# Antibody Fv variants against a bacterial CENP-V/GFA domain-containing protein

The target is a bacterial CENP-V/GFA domain-containing protein: MKTYKGSCHCQTVQFEIQTDFPELTTCDCSICLRKNALMVKVHESKLKILSGEESLTTYTFHTHTAKHYFCSICGIYPFHRKRVTPDHYGVNVYCLEGFDPTGIPVRATDGKGMA

The starting Fv, with VH and VL each numbered sequentially: VH: EVQLVQSGAEVKKPGESLKISCKGSGYDDNFPLIGWVRQMPGKGLEWMGDISMQFSVTTYSEKFKVQVTISADKSISTAYLQWSSLKASDTAMYYCARIERLEGSIFARVLAYWGQGTLVTVSS VL: DIVMTQTPLSLSVTPGQPASISCRSSQSSVNRDGIIVLHWYLQKPGQSPQLLIYKVSNRASGVPDRFSGSGSGTDFTLKISRVEAEDVGVYYCSQYLNRRSTFGQGTKVEIK

Backbone model:
Amino acid sequence: MKTYKGSCHCQTVQFEIQTDFPELTTCDCSICLRKNALMVKVHESKLKILSGEESLTTYTFHTHTAKHYFCSICGIYPFHRKRVTPDHYGVNVYCLEGFDPTGIPVRATDGKGMA
Amino acid sequence: EVQLVQSGAEVKKPGESLKISCKGSGYDDNFPLIGWVRQMPGKGLEWMGDISMQFSVTTYSEKFKVQVTISADKSISTAYLQWSSLKASDTAMYYCARIERLEGSIFARVLAYWGQGTLVTVSS
Amino acid sequence: DIVMTQTPLSLSVTPGQPASISCRSSQSSVNRDGIIVLHWYLQKPGQSPQLLIYKVSNRASGVPDRFSGSGSGTDFTLKISRVEAEDVGVYYCSQYLNRRSTFGQGTKVEIK
């Protein structure tokens, strides 16, 4: 398992994750369609905010269970707290430095019922 | 067992530079967040800032942002607090602390383990 | 910015009697995931601070059950049900929010 550094575009929000990239996910729920993010699921013990957490905007909808985070300055979506497994986060892999998705399986999840 | 061992007490004159250290051991994770806390004689605790050991990403209190430099050498698990020009008002005890994440949120943290402190005395 | 206000600032207690320390934050101690990040530290004479209570009411490892914490929103309380000689020192409430730690002024607890 390796450690990867990530950030929003403006570099205000910086974080790190530990993962072996077992798979990447997409989701077709209403917010996921709009954010168009390719994500990796990580446990909360494997995601660490390094700076800029005060610049994150929190968005919730529907049941208000999932927590979606955006950089308030550049608008980039680095991660969200998952609804079904709230001890896990979906992390936007394109926020990770030097990330190449080649060869990692991608699974589409069904989120349409979630509004 | 997590341990933080700080460098020894320092007696300095105004205008001199100083770099004090905090060496960590006993971690389960590879590279922790290390914070620095000042305690002036007879006063309370003041958070100064912290650093990610892995990537040397720092956050400073606004009060201390231009007063000190926080740095790290991850190859020896050591964080540093540094002054380029000491003032008599820098006389204080300086603690390092390991910042740990608490269950339930990536944003929930606490200064879980503290070093023994480094007394810095700045006088003529 | 956040101000943490403790009352009283000094407390002299007869051994075996209860003690209570209040902490008020100038703004909510709830983080963006809905977790309260209010903690208590004890600095015994001549020692480094040590974590006593985290997330309002959870005792750190090795802390006796005579210590308890409570509160919500902006108002929090640390109680010691029966003060012992080893409990002397300065008690600090603290909030860790937005990757910044803020401390109260401290409450000095002494034995009379």

All structures and changes in binding described here are predictions, not measurements.

## Aspartate in place of VL Arg32

Aspartate in place of VL Arg32 is disfavored by the calculation relative to the starting design. The arginine hydrogen-bonds to the backbone of target Glu53 and Leu56 and rests against Leu56 and Tyr69. The variant cannot be placed reliably, but a short acid plausibly suits neither these hydrophobic side chains nor the nearby glutamate.

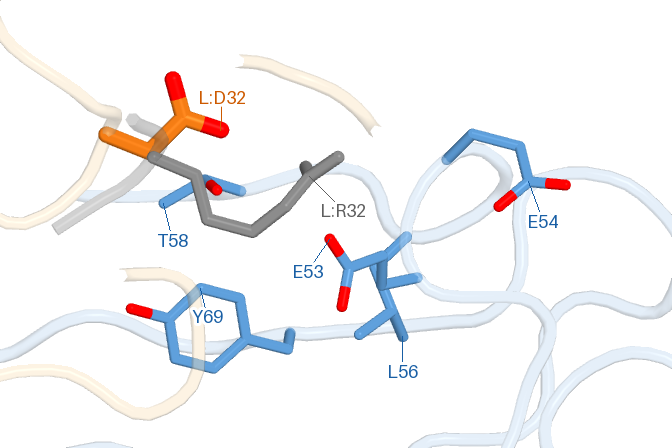
Aspartate (orange) in place of VL Arg32 (gray), with target Glu53, Leu56 and Tyr69 in blue. Only one of the repeated predictions is pictured each time, with dashes for its possible hydrogen bonds; only those that persist from model to model count as bonds in the text.

## Valine in place of VH Ile106, glutamine in place of VL Asp33

The calculation disfavors valine in place of VH Ile106 combined with glutamine in place of VL Asp33. The isoleucine sits among target Glu44, Leu47, Ile49, Phe79 and Tyr89, while the aspartate hydrogen-bonds to target Tyr69 and Tyr89. The new pose is uncertain, and either swap could be responsible.

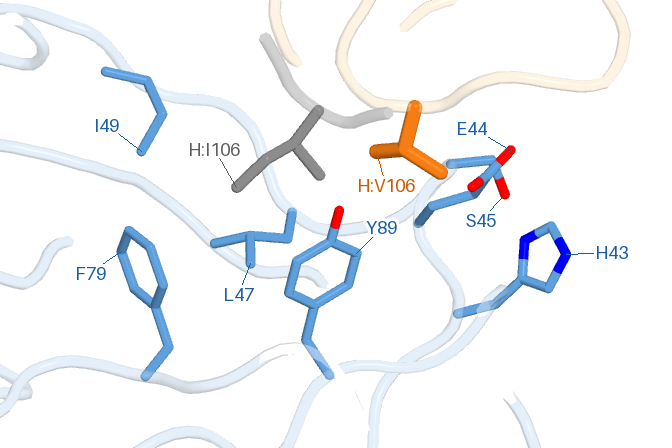
Valine in place of VH Ile106, overlaid on the earlier pose near target Leu47, Ile49, Phe79 and Tyr89.

## Glutamine in place of VH Arg101

Glutamine in place of VH Arg101 is strongly favored and is carried forward. In CDR-H3, the arginine's salt bridge with target Glu44 gives way to hydrogen bonds with the backbone of Glu44 and Leu47. An amide can both donate and accept hydrogen bonds, which probably suits this stretch of main chain. Meanwhile, VL Asp33 gains a salt bridge with target Lys67, losing its packing against Arg81 and its bond to Tyr89.

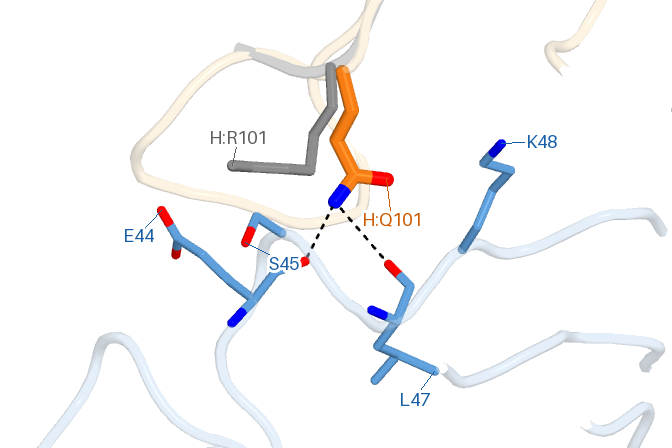
Glutamine in place of VH Arg101, beside target Glu44, Ser45 and Leu47.

## Lysine in place of VH Gln101

With lysine in place of VH Gln101, the design is strongly disfavored against the best design so far. A salt bridge with target Glu44 returns, but the backbone hydrogen bonds disappear, as does the bridge from VL Asp33 to target Lys67. Both basic residues trail glutamine, suggesting that bonding to the backbone matters more here than pairing charges.

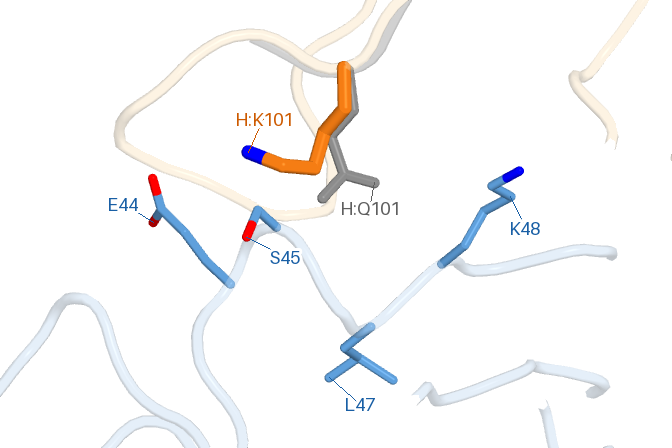
Lysine in place of VH Gln101, beside target Glu44 and Leu47.

## Glutamate in place of VH Val57, valine in place of VL Asp33

Pairing glutamate in place of VH Val57 with valine in place of VL Asp33 is heavily disfavored. Beforehand, VH Val57 lies against target Gln14 and Leu50, and VL Asp33 engages target Lys67 and Tyr69. No dependable pose emerges, though putting charge beside a leucine and removing a lysine's partner could each be costly.

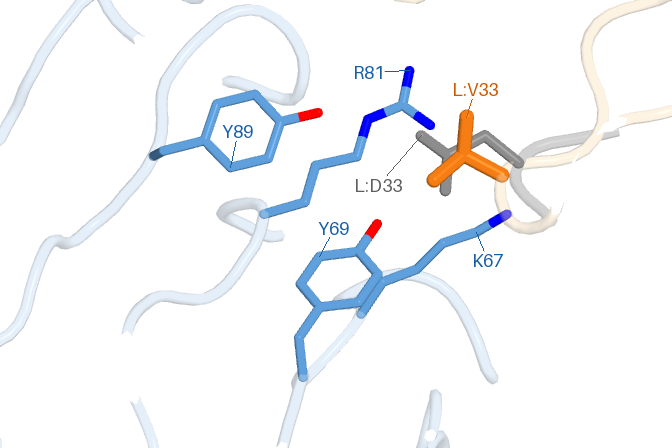
Valine in place of VL Asp33, overlaid on the earlier pose near target Lys67 and Tyr69.

## Leucine in place of VH Glu103

Leucine in place of VH Glu103 is neither favored nor disfavored, and is not kept. The glutamate only grazes target Glu44, and the leucine grazes His43 and Glu44, probably too lightly for the different chemistry to matter.

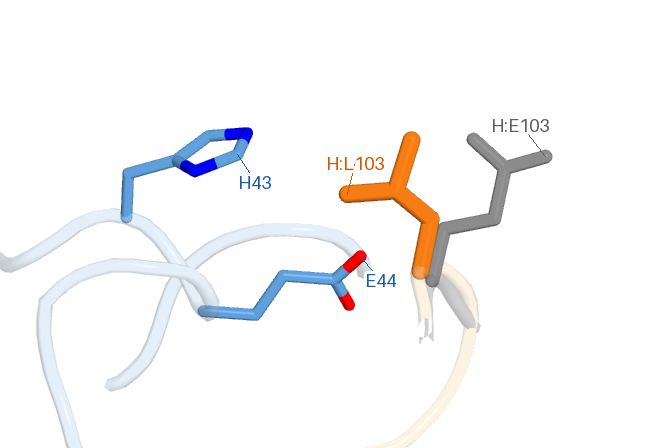
Leucine in place of VH Glu103, near target His43 and Glu44.

## Leucine in place of VH Phe107

The calculation strongly disfavors leucine in place of VH Phe107. The ring spans target Ile49, Glu53, Leu56 and Tyr69, whereas leucine reaches only Glu53. Elsewhere, VH Leu33 loses its packing against target Lys48. Hydrophobicity alone seems insufficient at position 107, where a broad, flat side chain covers more of the site.

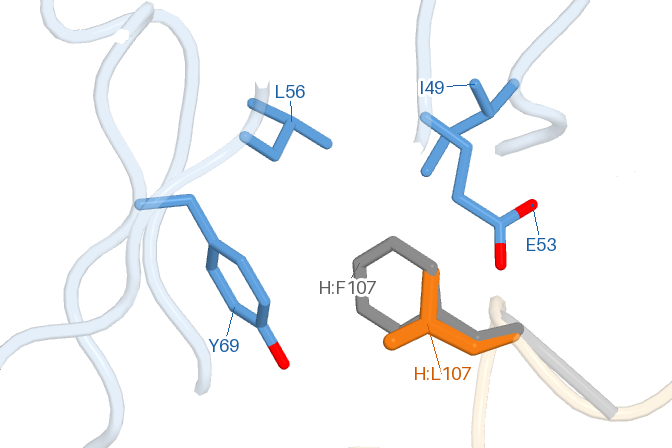
Leucine in place of VH Phe107, with target Ile49, Glu53, Leu56 and Tyr69.

## Glycine in place of VH Ser52, proline in place of VH Glu103

Glycine in place of VH Ser52 and proline in place of VH Glu103 are favored together, and both are kept. Glycine retains little of the serine's contact with target Leu50, and VH Phe55 also loses touch with that leucine. Position 103 still just brushes target Glu44. These contacts do not explain the gain; altered loop flexibility is one possibility.

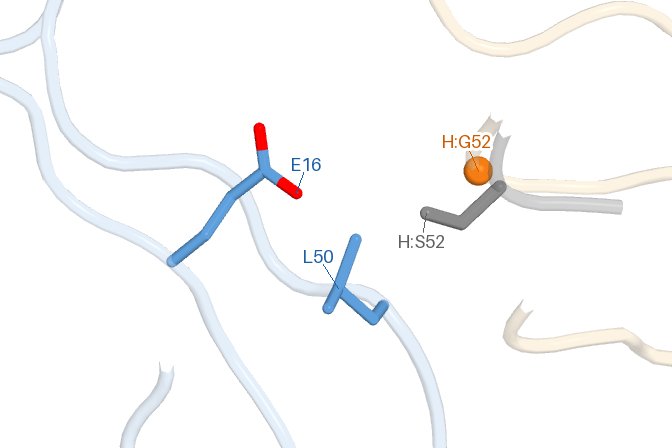
Glycine in place of VH Ser52, near target Glu16 and Leu50.

## Tyrosines in place of VH Asp29 and VH Phe55

The design with tyrosines in place of VH Asp29 and VH Phe55 is disfavored. Position 29 loses its backbone hydrogen bond to target Gln18. VH Tyr55 keeps the ring's contacts with target Tyr4, Lys5 and Glu16, and trades packing against Thr3 for a bond to its backbone. The cost cannot be assigned to either swap alone.

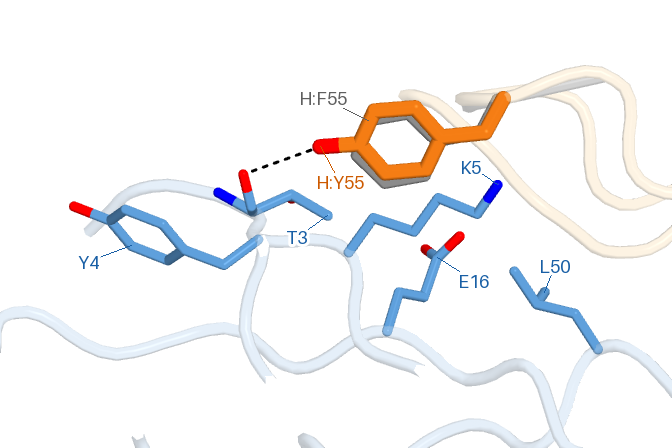
Tyrosine in place of VH Phe55, with target Thr3, Tyr4, Lys5 and Glu16.

## Phenylalanine in place of VH Leu33, isoleucine in place of VL Arg32

Phenylalanine in place of VH Leu33, with isoleucine in place of VL Arg32, is favored and becomes the best design so far. The leucine meets target Lys48, and the larger ring extends to Leu50 as well. VL Ile32 gives up the arginine's hydrogen bonds to the target backbone and settles against Leu56 and Thr58. Better nonpolar packing on these strands may explain the result, though neither swap is tested alone.

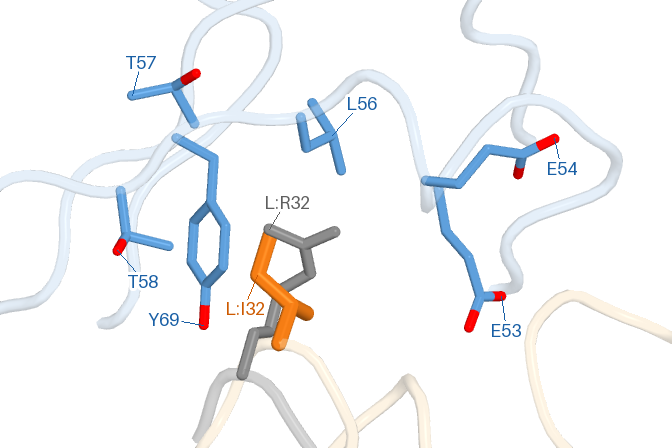
Isoleucine in place of VL Arg32, with target Glu53, Leu56, Thr58 and Tyr69.

## Proline in place of VH Phe33, isoleucine in place of VL Asp33

Proline in place of VH Phe33 plus isoleucine in place of VL Asp33 is strongly disfavored by the calculation. Proline still meets target Lys48 but no longer reaches Leu50. Isoleucine leans on target Tyr69 but cannot reproduce the aspartate's hydrogen bond to it or the salt bridge with Lys67. Losses at both positions may contribute.

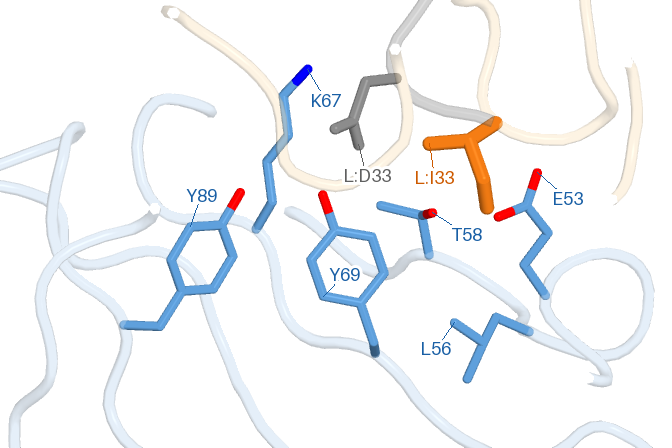
Isoleucine in place of VL Asp33, near target Lys67 and Tyr69.

## Aspartate in place of VH Asn30, tyrosine in place of VH Pro32

Aspartate in place of VH Asn30 and tyrosine in place of VH Pro32 leave predicted binding about level, and neither is kept. VH positions 30 and 31 lose their hydrogen bonds to target Lys48, which position 32 only skims in either form. VH Phe31 gains packing against target Thr3, Glu16 and Ile17, perhaps compensating.

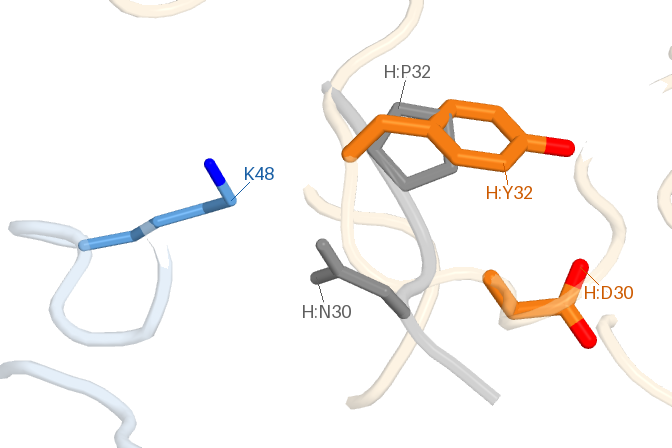
Aspartate and tyrosine in place of VH Asn30 and Pro32 near target Lys48, with the old binder overlaid on the new pose.

## Glutamine in place of VH Arg109, arginine in place of VL Asn98

With glutamine in place of VH Arg109 and arginine in place of VL Asn98, the calculation shows no clear preference, so the earlier residues stay. Position 109 loses its salt bridge with target Glu53 and its bond to the Ile49 backbone. VL position 98 stays against target Glu53 and Glu54 but loses its backbone hydrogen bond. New contacts between VL Ile32 and target Glu53 may offset this.

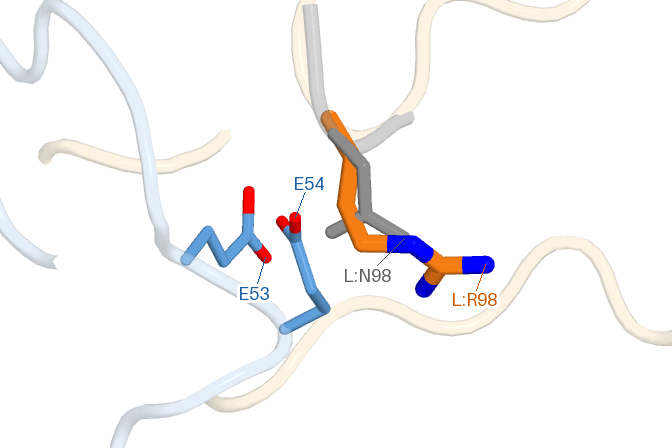
Arginine in place of VL Asn98, beside target Glu53 and Glu54.

## Aspartate in place of VH Asn30, glycine in place of VH Gln54

Aspartate in place of VH Asn30, now with glycine in place of VH Gln54, is essentially neutral and is not adopted. Position 30 exchanges its hydrogen bond to target Lys48 for a salt bridge, while glycine sheds most of the glutamine's contact with target Thr3 and Glu16. The effects may cancel.

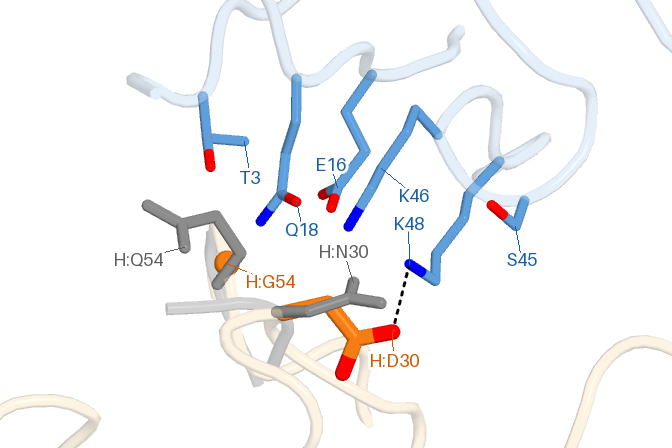
Aspartate and glycine in place of VH Asn30 and Gln54, with target Thr3, Glu16 and Lys48.

## Methionine in place of VH Phe107, tyrosine in place of VL Ile32

Methionine in place of VH Phe107 together with tyrosine in place of VL Ile32 is disfavored. Methionine preserves most of the ring's contacts but misses target Phe79. The tyrosine lies against target Glu53 and Glu54 instead of Leu56 and Thr58. Either retreat from hydrophobic surface could account for the result.

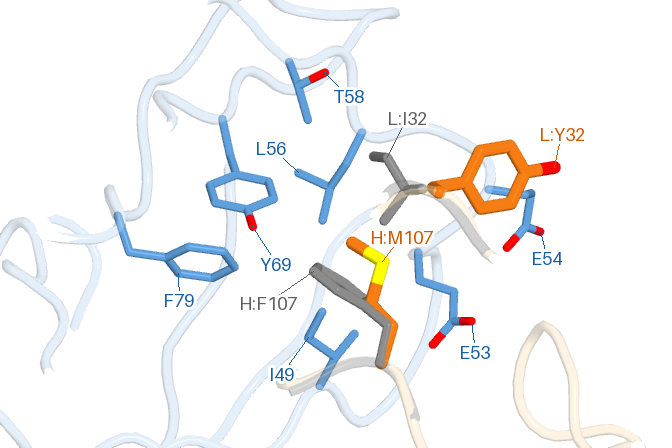
Methionine in place of VH Phe107 and tyrosine in place of VL Ile32, with target Glu53, Glu54, Leu56 and Phe79.

## The combined swaps and what the predictions favor

The best design overall carries VH Phe33, Gly52, Gln101 and Pro103 with VL Ile32. The calculation strongly favors it over the start, and its interface is modelled with confidence.

Its sequence is: VH: EVQLVQSGAEVKKPGESLKISCKGSGYDDNFPFIGWVRQMPGKGLEWMGDIGMQFSVTTYSEKFKVQVTISADKSISTAYLQWSSLKASDTAMYYCARIEQLPGSIFARVLAYWGQGTLVTVSS VL: DIVMTQTPLSLSVTPGQPASISCRSSQSSVNIDGIIVLHWYLQKPGQSPQLLIYKVSNRASGVPDRFSGSGSGTDFTLKISRVEAEDVGVYYCSQYLNRRSTFGQGTKVEIK

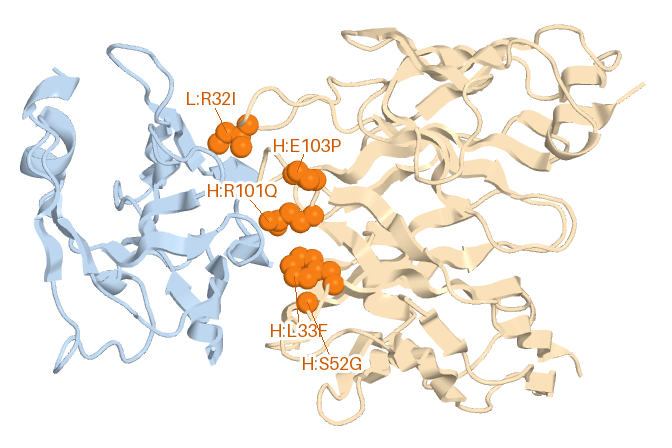
The final complex, with the target pale blue, the binder pale orange and side chains that differ from the start as orange spheres.

The clearest predicted preferences lie in CDR-H3. VH position 101 favors a neutral amide that bonds to the backbone of target Glu44 and Leu47. VH position 107 favors phenylalanine, which shares a largely hydrophobic patch around target Ile49 and Phe79 with VH Ile106.

Paired swaps give weaker support for keeping that isoleucine, an aromatic ring at VH position 33 over target Lys48 and Leu50, and isoleucine at VL position 32 against target Leu56. The same holds for VL Asp33 beside target Lys67 and Tyr69: every design replacing it is disfavored, but each carries another swap. VH position 103 appears tolerant.

The predictions argue against arginine or lysine at VH position 101, leucine at VH position 107 and aspartate at VL position 32.